# Shaping a minibinder for YhcF

The target is YhcF, a GntR-family DNA-binding transcriptional regulator from Sphingobacterium; the sequence here may be one domain of it.

Target: MQFQTDKAIYIQIAEYVMEKILTGTWELDGKIPSVRDLGGEIEVNPNTVMRAYDKLQQQNIIYNKRGLGFFVAANAISLITNERKQHFIENEIPQIFRTMELLQISIDDIVELYNKHTS

Starting binder: PPLTIAERRRRIRERRARLMARFDALFDAGADGLSPEAQAAYADMLDLTSSPWLDLPDDDDDDGDDDGDGGMSDEEALSLYEYYLDEAEAHL

This is the structural model for those sequences.
Amino acid sequence: MQFQTDKAIYIQIAEYVMEKILTGTWELDGKIPSVRDLGGEIEVNPNTVMRAYDKLQQQNIIYNKRGLGFFVAANAISLITNERKQHFIENEIPQIFRTMELLQISIDDIVELYNKHTS
Amino acid sequence: PPLTIAERRRRIRERRARLMARFDALFDAGADGLSPEAQAAYADMLDLTSSPWLDLPDDDDDDGDDDGDGGMSDEEALSLYEYYLDEAEAHL
């Protein structure tokens, strides 16, 4: 795993975990790698991995079983998907609309492009 | 008198936080003082003491209010946590 320099490493680890869940590589209610195992695999300070796991626990995407480690929540896919959808609608779509205004791209142009993409 | 489960849980939570701060300082200073064994012991501590149960309010006995599909009693969990805290601290 290679890290980008423009984003905190623990956020990138959290995104890596979410991707493994979304692709089904890590199954719902399945065990995920321990902090020790993941930190060793990607050569990252255990505190950084733990910070990523804390973030995911706070989001209810993963949970800890006492004495057994960390597991994927049964509803993790819907939680990840809903949050990413909300972020896209609230934060990215308005910027797209501003760019469309500046470039005089109409909504009809977008409908045509979307229909072409989905066909 | 022996400590209650709630008192042991609170002491473990505070001790864990102190150990995390000490290890953070050592990682920030570079790895000169941290052998692979120390790093592994600390990572095991992080893994095995990360239960949300430690952060619950100091109420009395919650029999069965663990996250334990493993069937681990509160007493067994506390003993396990103390062991891993001891192992990590031994490297400091």

The target's site includes a stretch from S34 to R36, a patch formed by N45, P46, N47 and M50, and a loop bearing R66 between strand residues N64 and F70. Below, target residues are marked as such; all others belong to the 92-residue minibinder.

Each round alters the parent sequence, the best design so far. All structures and outcomes come from computation, not from an assay.

## Helix 1 and the end of helix 2

Problem: F23 in helix 1 has no stable contact, S50 in helix 2 rests on target F70, and loop residue W53 lies against target R66. Would F23Y, S50A and W53F hurt predicted binding?

Solution: No, they should help, and this becomes the parent sequence. A50 meets target M50 and F70, F53 only grazes target R66, and Y23 has no stable partner. Alanine plausibly suits that nonpolar patch, though no change is isolated.

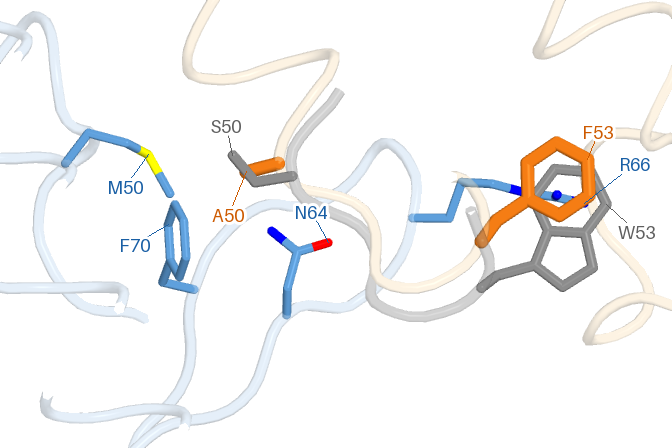
S50A and W53F near target M50, R66 and F70, with old side chains gray, new ones orange and target residues blue. Here and below, any dashes link polar atoms that lie close in one sampled model; only those that persist from model to model count as bonds in the text.

Problem: F27 in helix 1 sits against target N45 and P46. True or false: with F27Y, modelled binding weakens.

Solution: False; it is predicted to be far stronger, and the change is kept. Y27 hydrogen-bonds to the backbone of target N45, while Y23 settles onto target N45 and P46. The added hydroxyl may help seat the helix.

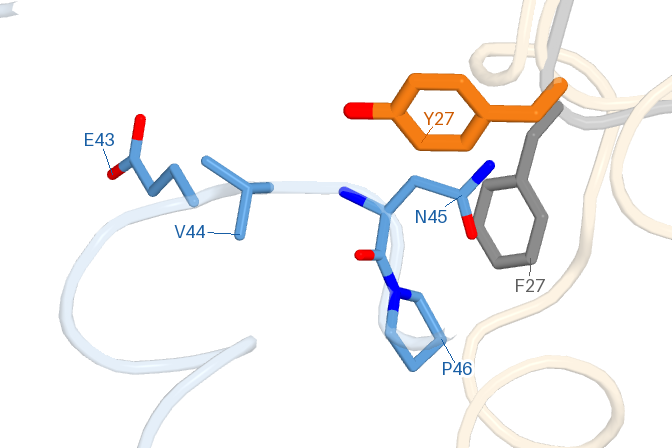
F27Y beside target V44, N45 and P46.

Problem: L46 in helix 2 touches target P46 and M50; in the following loop, S51 contacts target R66 and F53 grazes it. Is the L46I, S51P, F53L variant predicted to bind worse?

Solution: Yes, far worse. I46 touches target V35 and M50 but leaves target P46. P51 loses target R66, although L53 reaches it. Isoleucine's branching near the backbone or proline's rigidity may disturb the fit.

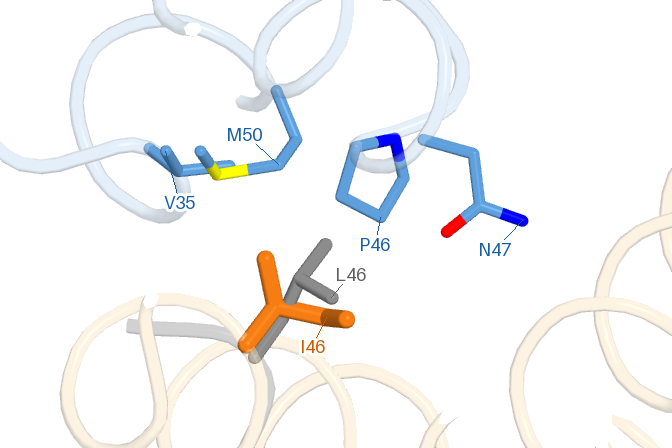
L46I among target V35, P46, N47 and M50.

Problem: D47 in helix 2 hydrogen-bonds to the backbone of target V35 and R36, A50 meets target M50 and F70, and A77 in helix 3 touches target R66. Do D47S, A50R and A77K strengthen predicted binding?

Solution: No, it gets far weaker, and the binder cannot be reliably placed. Serine may be too short for aspartate's hydrogen bonds, and the added positive charges may repel the target's arginines.

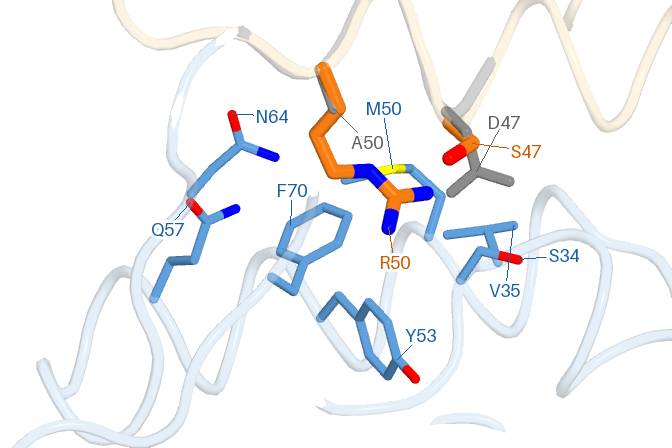
D47S and A50R, laid onto the earlier pose, near target S34, V35, M50 and F70.

## Around the target's asparagines

Problem: Y23 lies on target N45 and P46, D24 hydrogen-bonds to target N45 and N47, and loop residue D69 touches target K65. Would Y23F, D24A and D69E hurt the modelled interaction?

Solution: Yes, they are predicted to hurt badly. The new residues make little contact, and Y27 loses its hydrogen bond. A likely cause is that alanine cannot replace D24's bonds to the asparagines.

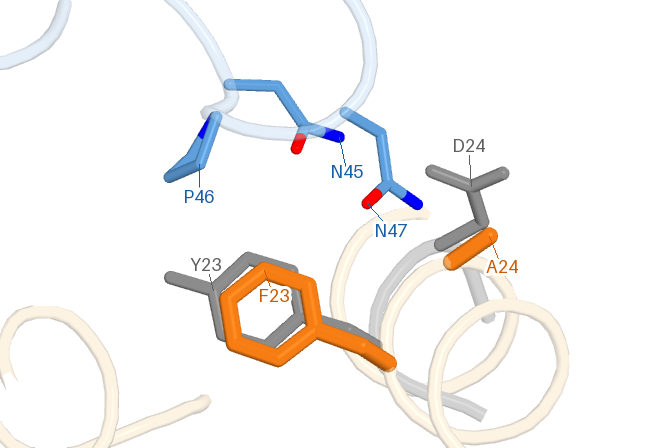
Y23F and D24A facing target N45, P46 and N47.

Problem: In helix 2, A40 skims target R36, D44 forms a salt bridge with it, and Y42 rests on target P46 and N47, hydrogen-bonding to the latter. True or false: A40D, Y42N and D44W lower predicted affinity.

Solution: True, it falls. N42 keeps the hydrogen bond without the ring's packing, and W44 touches target R36 without pairing charges. These losses seem to outweigh gains elsewhere, including a salt bridge from D24 to target R51.

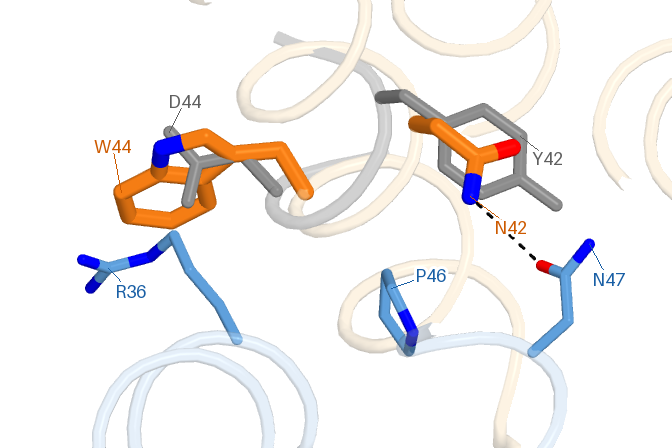
Y42N and D44W with target R36, P46 and N47.

Problem: Y42 contacts target P46 and N47, while loop residues S51 and D67 touch target R66, D67 only faintly. Is the Y42F, S51D, D67V variant expected to bind worse?

Solution: No, it should bind better, and it becomes the parent sequence. F42 keeps the packing without the hydrogen bond, D51 forms a salt bridge with target R66, and V67 has no lasting contact. The charge pair may explain the gain, though the changes come together.

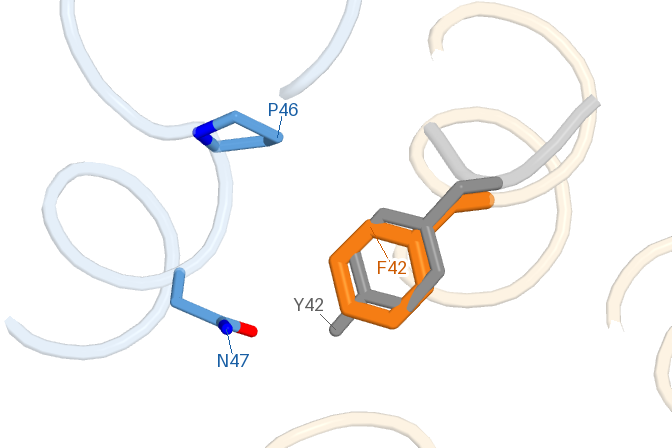
Y42F against target P46 and N47.

Problem: Y27 bonds to the backbone of target N45; L34 in a loop and E87 in helix 3 lack stable contacts. Do Y27F, L34V and E87V strengthen computed binding?

Solution: No, it stays about the same, so the parent sequence stands. F27 still touches target N45 but loses the hydrogen bond. The contacts do not explain why a hydroxyl so useful earlier now seems dispensable.

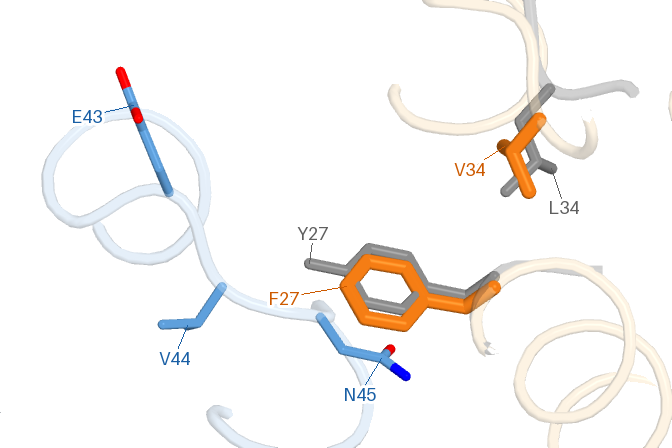
Y27F and L34V, shown with target E43, V44 and N45.

Problem: Y27 engages target N45, L46 nestles among target V35, P46 and M50, and A77 meets target R66. Would Y27M, L46V and A77M hurt predicted binding?

Solution: Yes, severely, leaving no dependable model of the complex. A lost ring, valine's shorter reach or crowding at position 77 could each contribute.

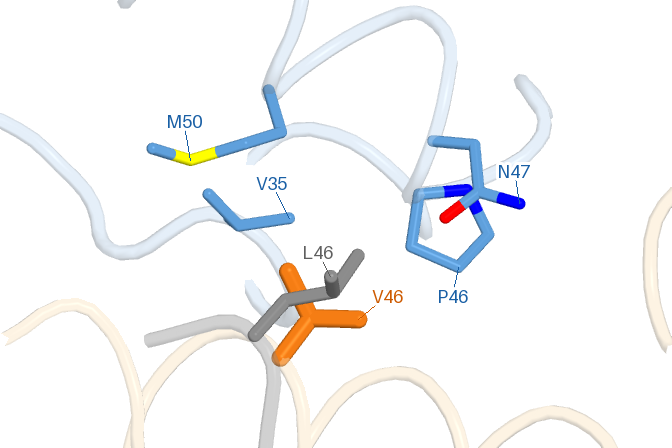
L46V with target V35, P46 and M50.

Problem: Y23 lies against target N45 and P46. True or false: Y23F alone weakens modelled binding.

Solution: False; it should bind about as well, and the parent sequence keeps Y23. F23 makes the same contacts, suggesting that the ring suffices and that Y23F was not the main problem when it accompanied D24A.

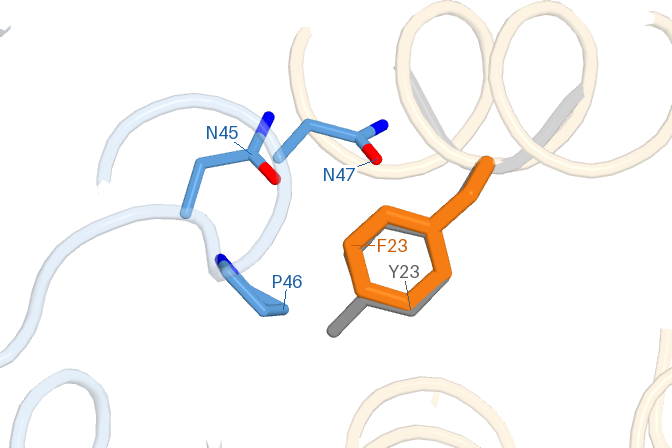
Y23F beside target N45, P46 and N47.

## Facing the target's arginines

Problem: D47 bonds to the backbone of target V35 and R36. In the long loop, M72 makes a backbone hydrogen bond with target R66, which S73 brushes. Is the D47I, M72Q, S73E variant predicted to bind worse?

Solution: Yes, far worse, and its position on the target is uncertain. Isoleucine's side chain cannot accept hydrogen bonds, a plausible cause, though the loop changes may also matter.

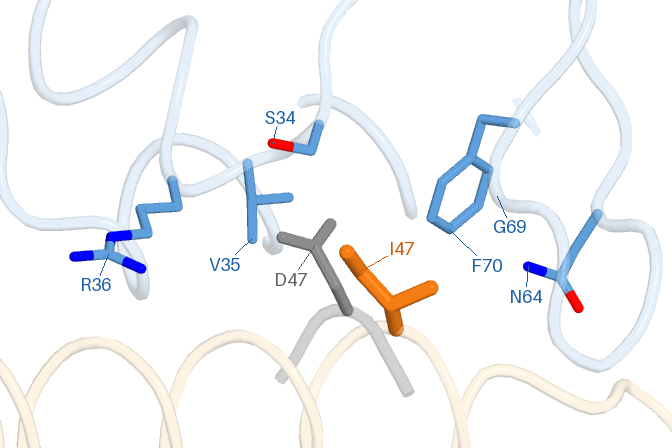
D47I near target S34, V35 and R36.

Problem: A40 skims target R36. Does A40G strengthen predicted binding?

Solution: No, it is about unchanged, and A40 stays. Glycine makes the same marginal contact, so the methyl group probably adds little.

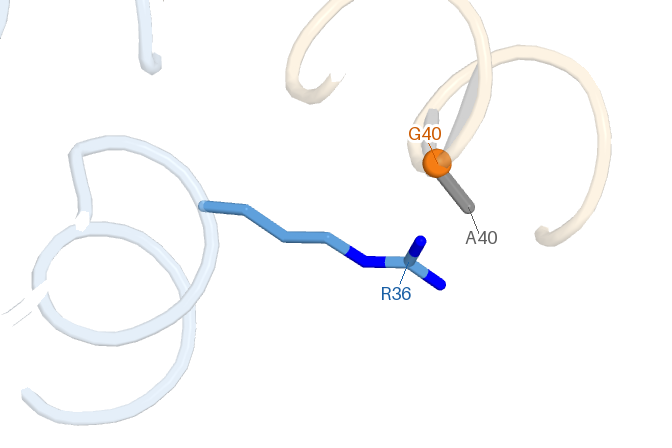
A40G next to target R36.

Problem: M20 in helix 1 contacts target N47, including through a backbone hydrogen bond; Y23 rests on target N45 and P46; D51 pairs with target R66. Would M20Q, Y23S and D51T hurt computed binding?

Solution: Yes, a large loss is expected, with no trustworthy arrangement to inspect. Removing a ring and a charge pair together may loosen separate parts of the interface.

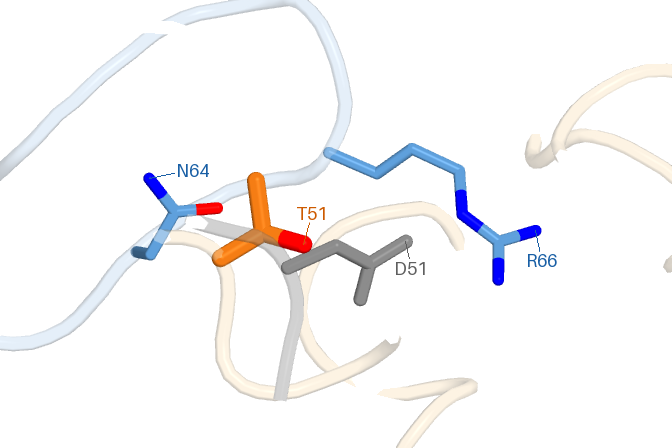
D51T, laid onto the earlier pose, with target N64 and R66.

## The middle of helix 2

Problem: A40 grazes target R36, A43 fits against target R36 and P46, and D47 bonds to the target backbone. True or false: A40D, A43W and D47L reduce predicted affinity.

Solution: True, greatly. W43 spreads over target V35, R36, P46 and V49, while L47 touches target Y53 and the backbone bonds vanish. The added bulk apparently fails to compensate, and may itself distort the fit.

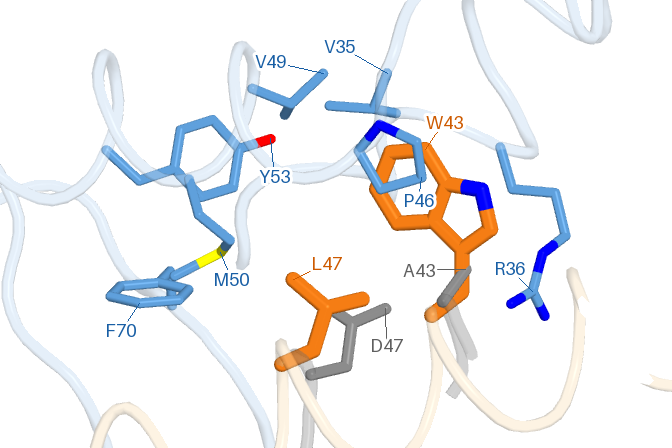
D47L and A43W among target V35, R36, P46, V49 and Y53.

Problem: F42 leans on target P46 and N47. Is the F42M variant expected to bind worse?

Solution: No, it is about equivalent, and F42 remains. M42 keeps contact with target P46 while L46 picks up target N47, so a flexible hydrophobic side chain seems adequate here.

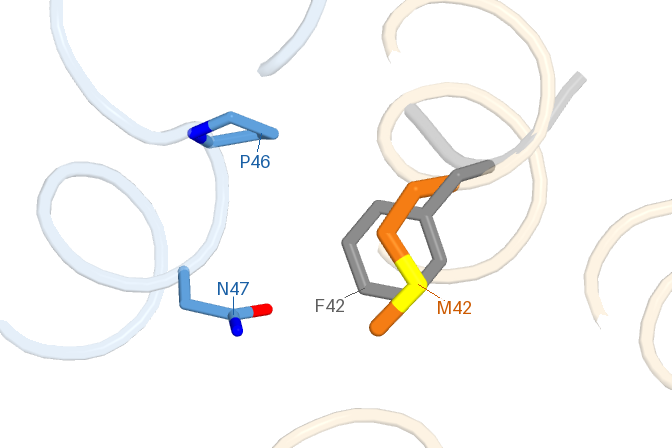
F42M beside target P46 and N47.

Problem: F42 and L46 both touch target P46 and its neighbours, and D74 in helix 3 forms a salt bridge with target R66. Do F42H, L46M and D74S strengthen modelled binding?

Solution: No, it gets far weaker. The binder shifts, the new residues make only glancing contacts, Y23 loses its packing and Y27 its hydrogen bond. Altered central packing and the missing charge may share responsibility.

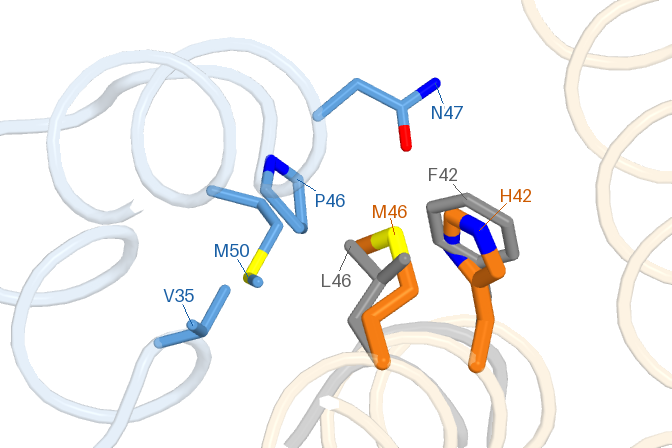
L46M and F42H with target V35, P46, N47 and M50.

Problem: Y27 and D47 hydrogen-bond to the target backbone, and L46 sits among target V35, P46 and M50. Would Y27Q, L46W and D47V hurt predicted binding?

Solution: Yes, substantially, and no reliable complex emerges. Tryptophan may be too large for leucine's place, and valine cannot reproduce aspartate's bonds, but this round does not separate the causes.

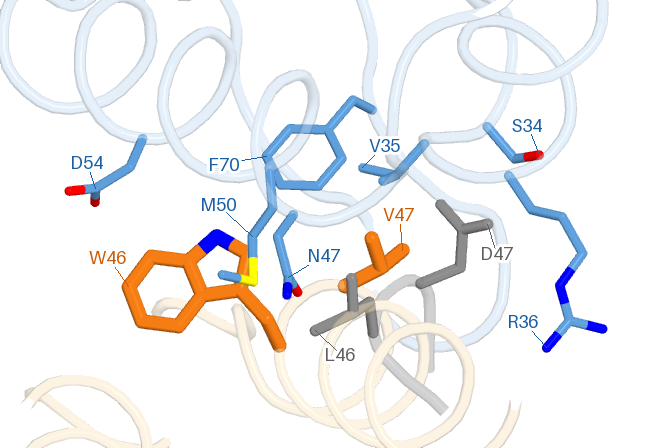
D47V and L46W near target S34, V35, R36 and M50.

## The whole interface

The best design comes from round seven and carries F23Y, F27Y, Y42F, S50A, S51D, W53F and D67V. It is predicted to bind far better than the start, with a confidently modelled interface.

Final binder: PPLTIAERRRRIRERRARLMARYDALYDAGADGLSPEAQAAFADMLDLTADPFLDLPDDDDDDGDDVGDGGMSDEEALSLYEYYLDEAEAHL

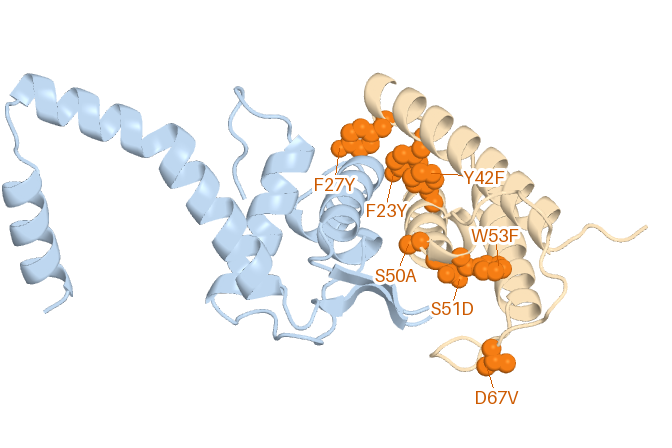
The final complex, with the target pale blue, the binder pale orange and side chains that differ from the start as orange spheres.

The predictions favor a nonpolar centre on helix 2: leucine at 46 against target V35, P46 and M50, phenylalanine or methionine at 42, and alanines at 43 and 50. On helix 1 they favor aromatic rings at 23 and 27 beside target N45, with tyrosine the safer choice at 27.

Around these they favor aspartates: D47 for the backbone of target V35 and R36, D24 for target N45 and N47, D44 for target R36, and D51 and D74 for target R66.

They argue against replacing L46 or D47, stripping away the other interface aspartates, or adding positive charge near the target's arginines. These cautions are inferences, since every predicted loss involves several changes at once.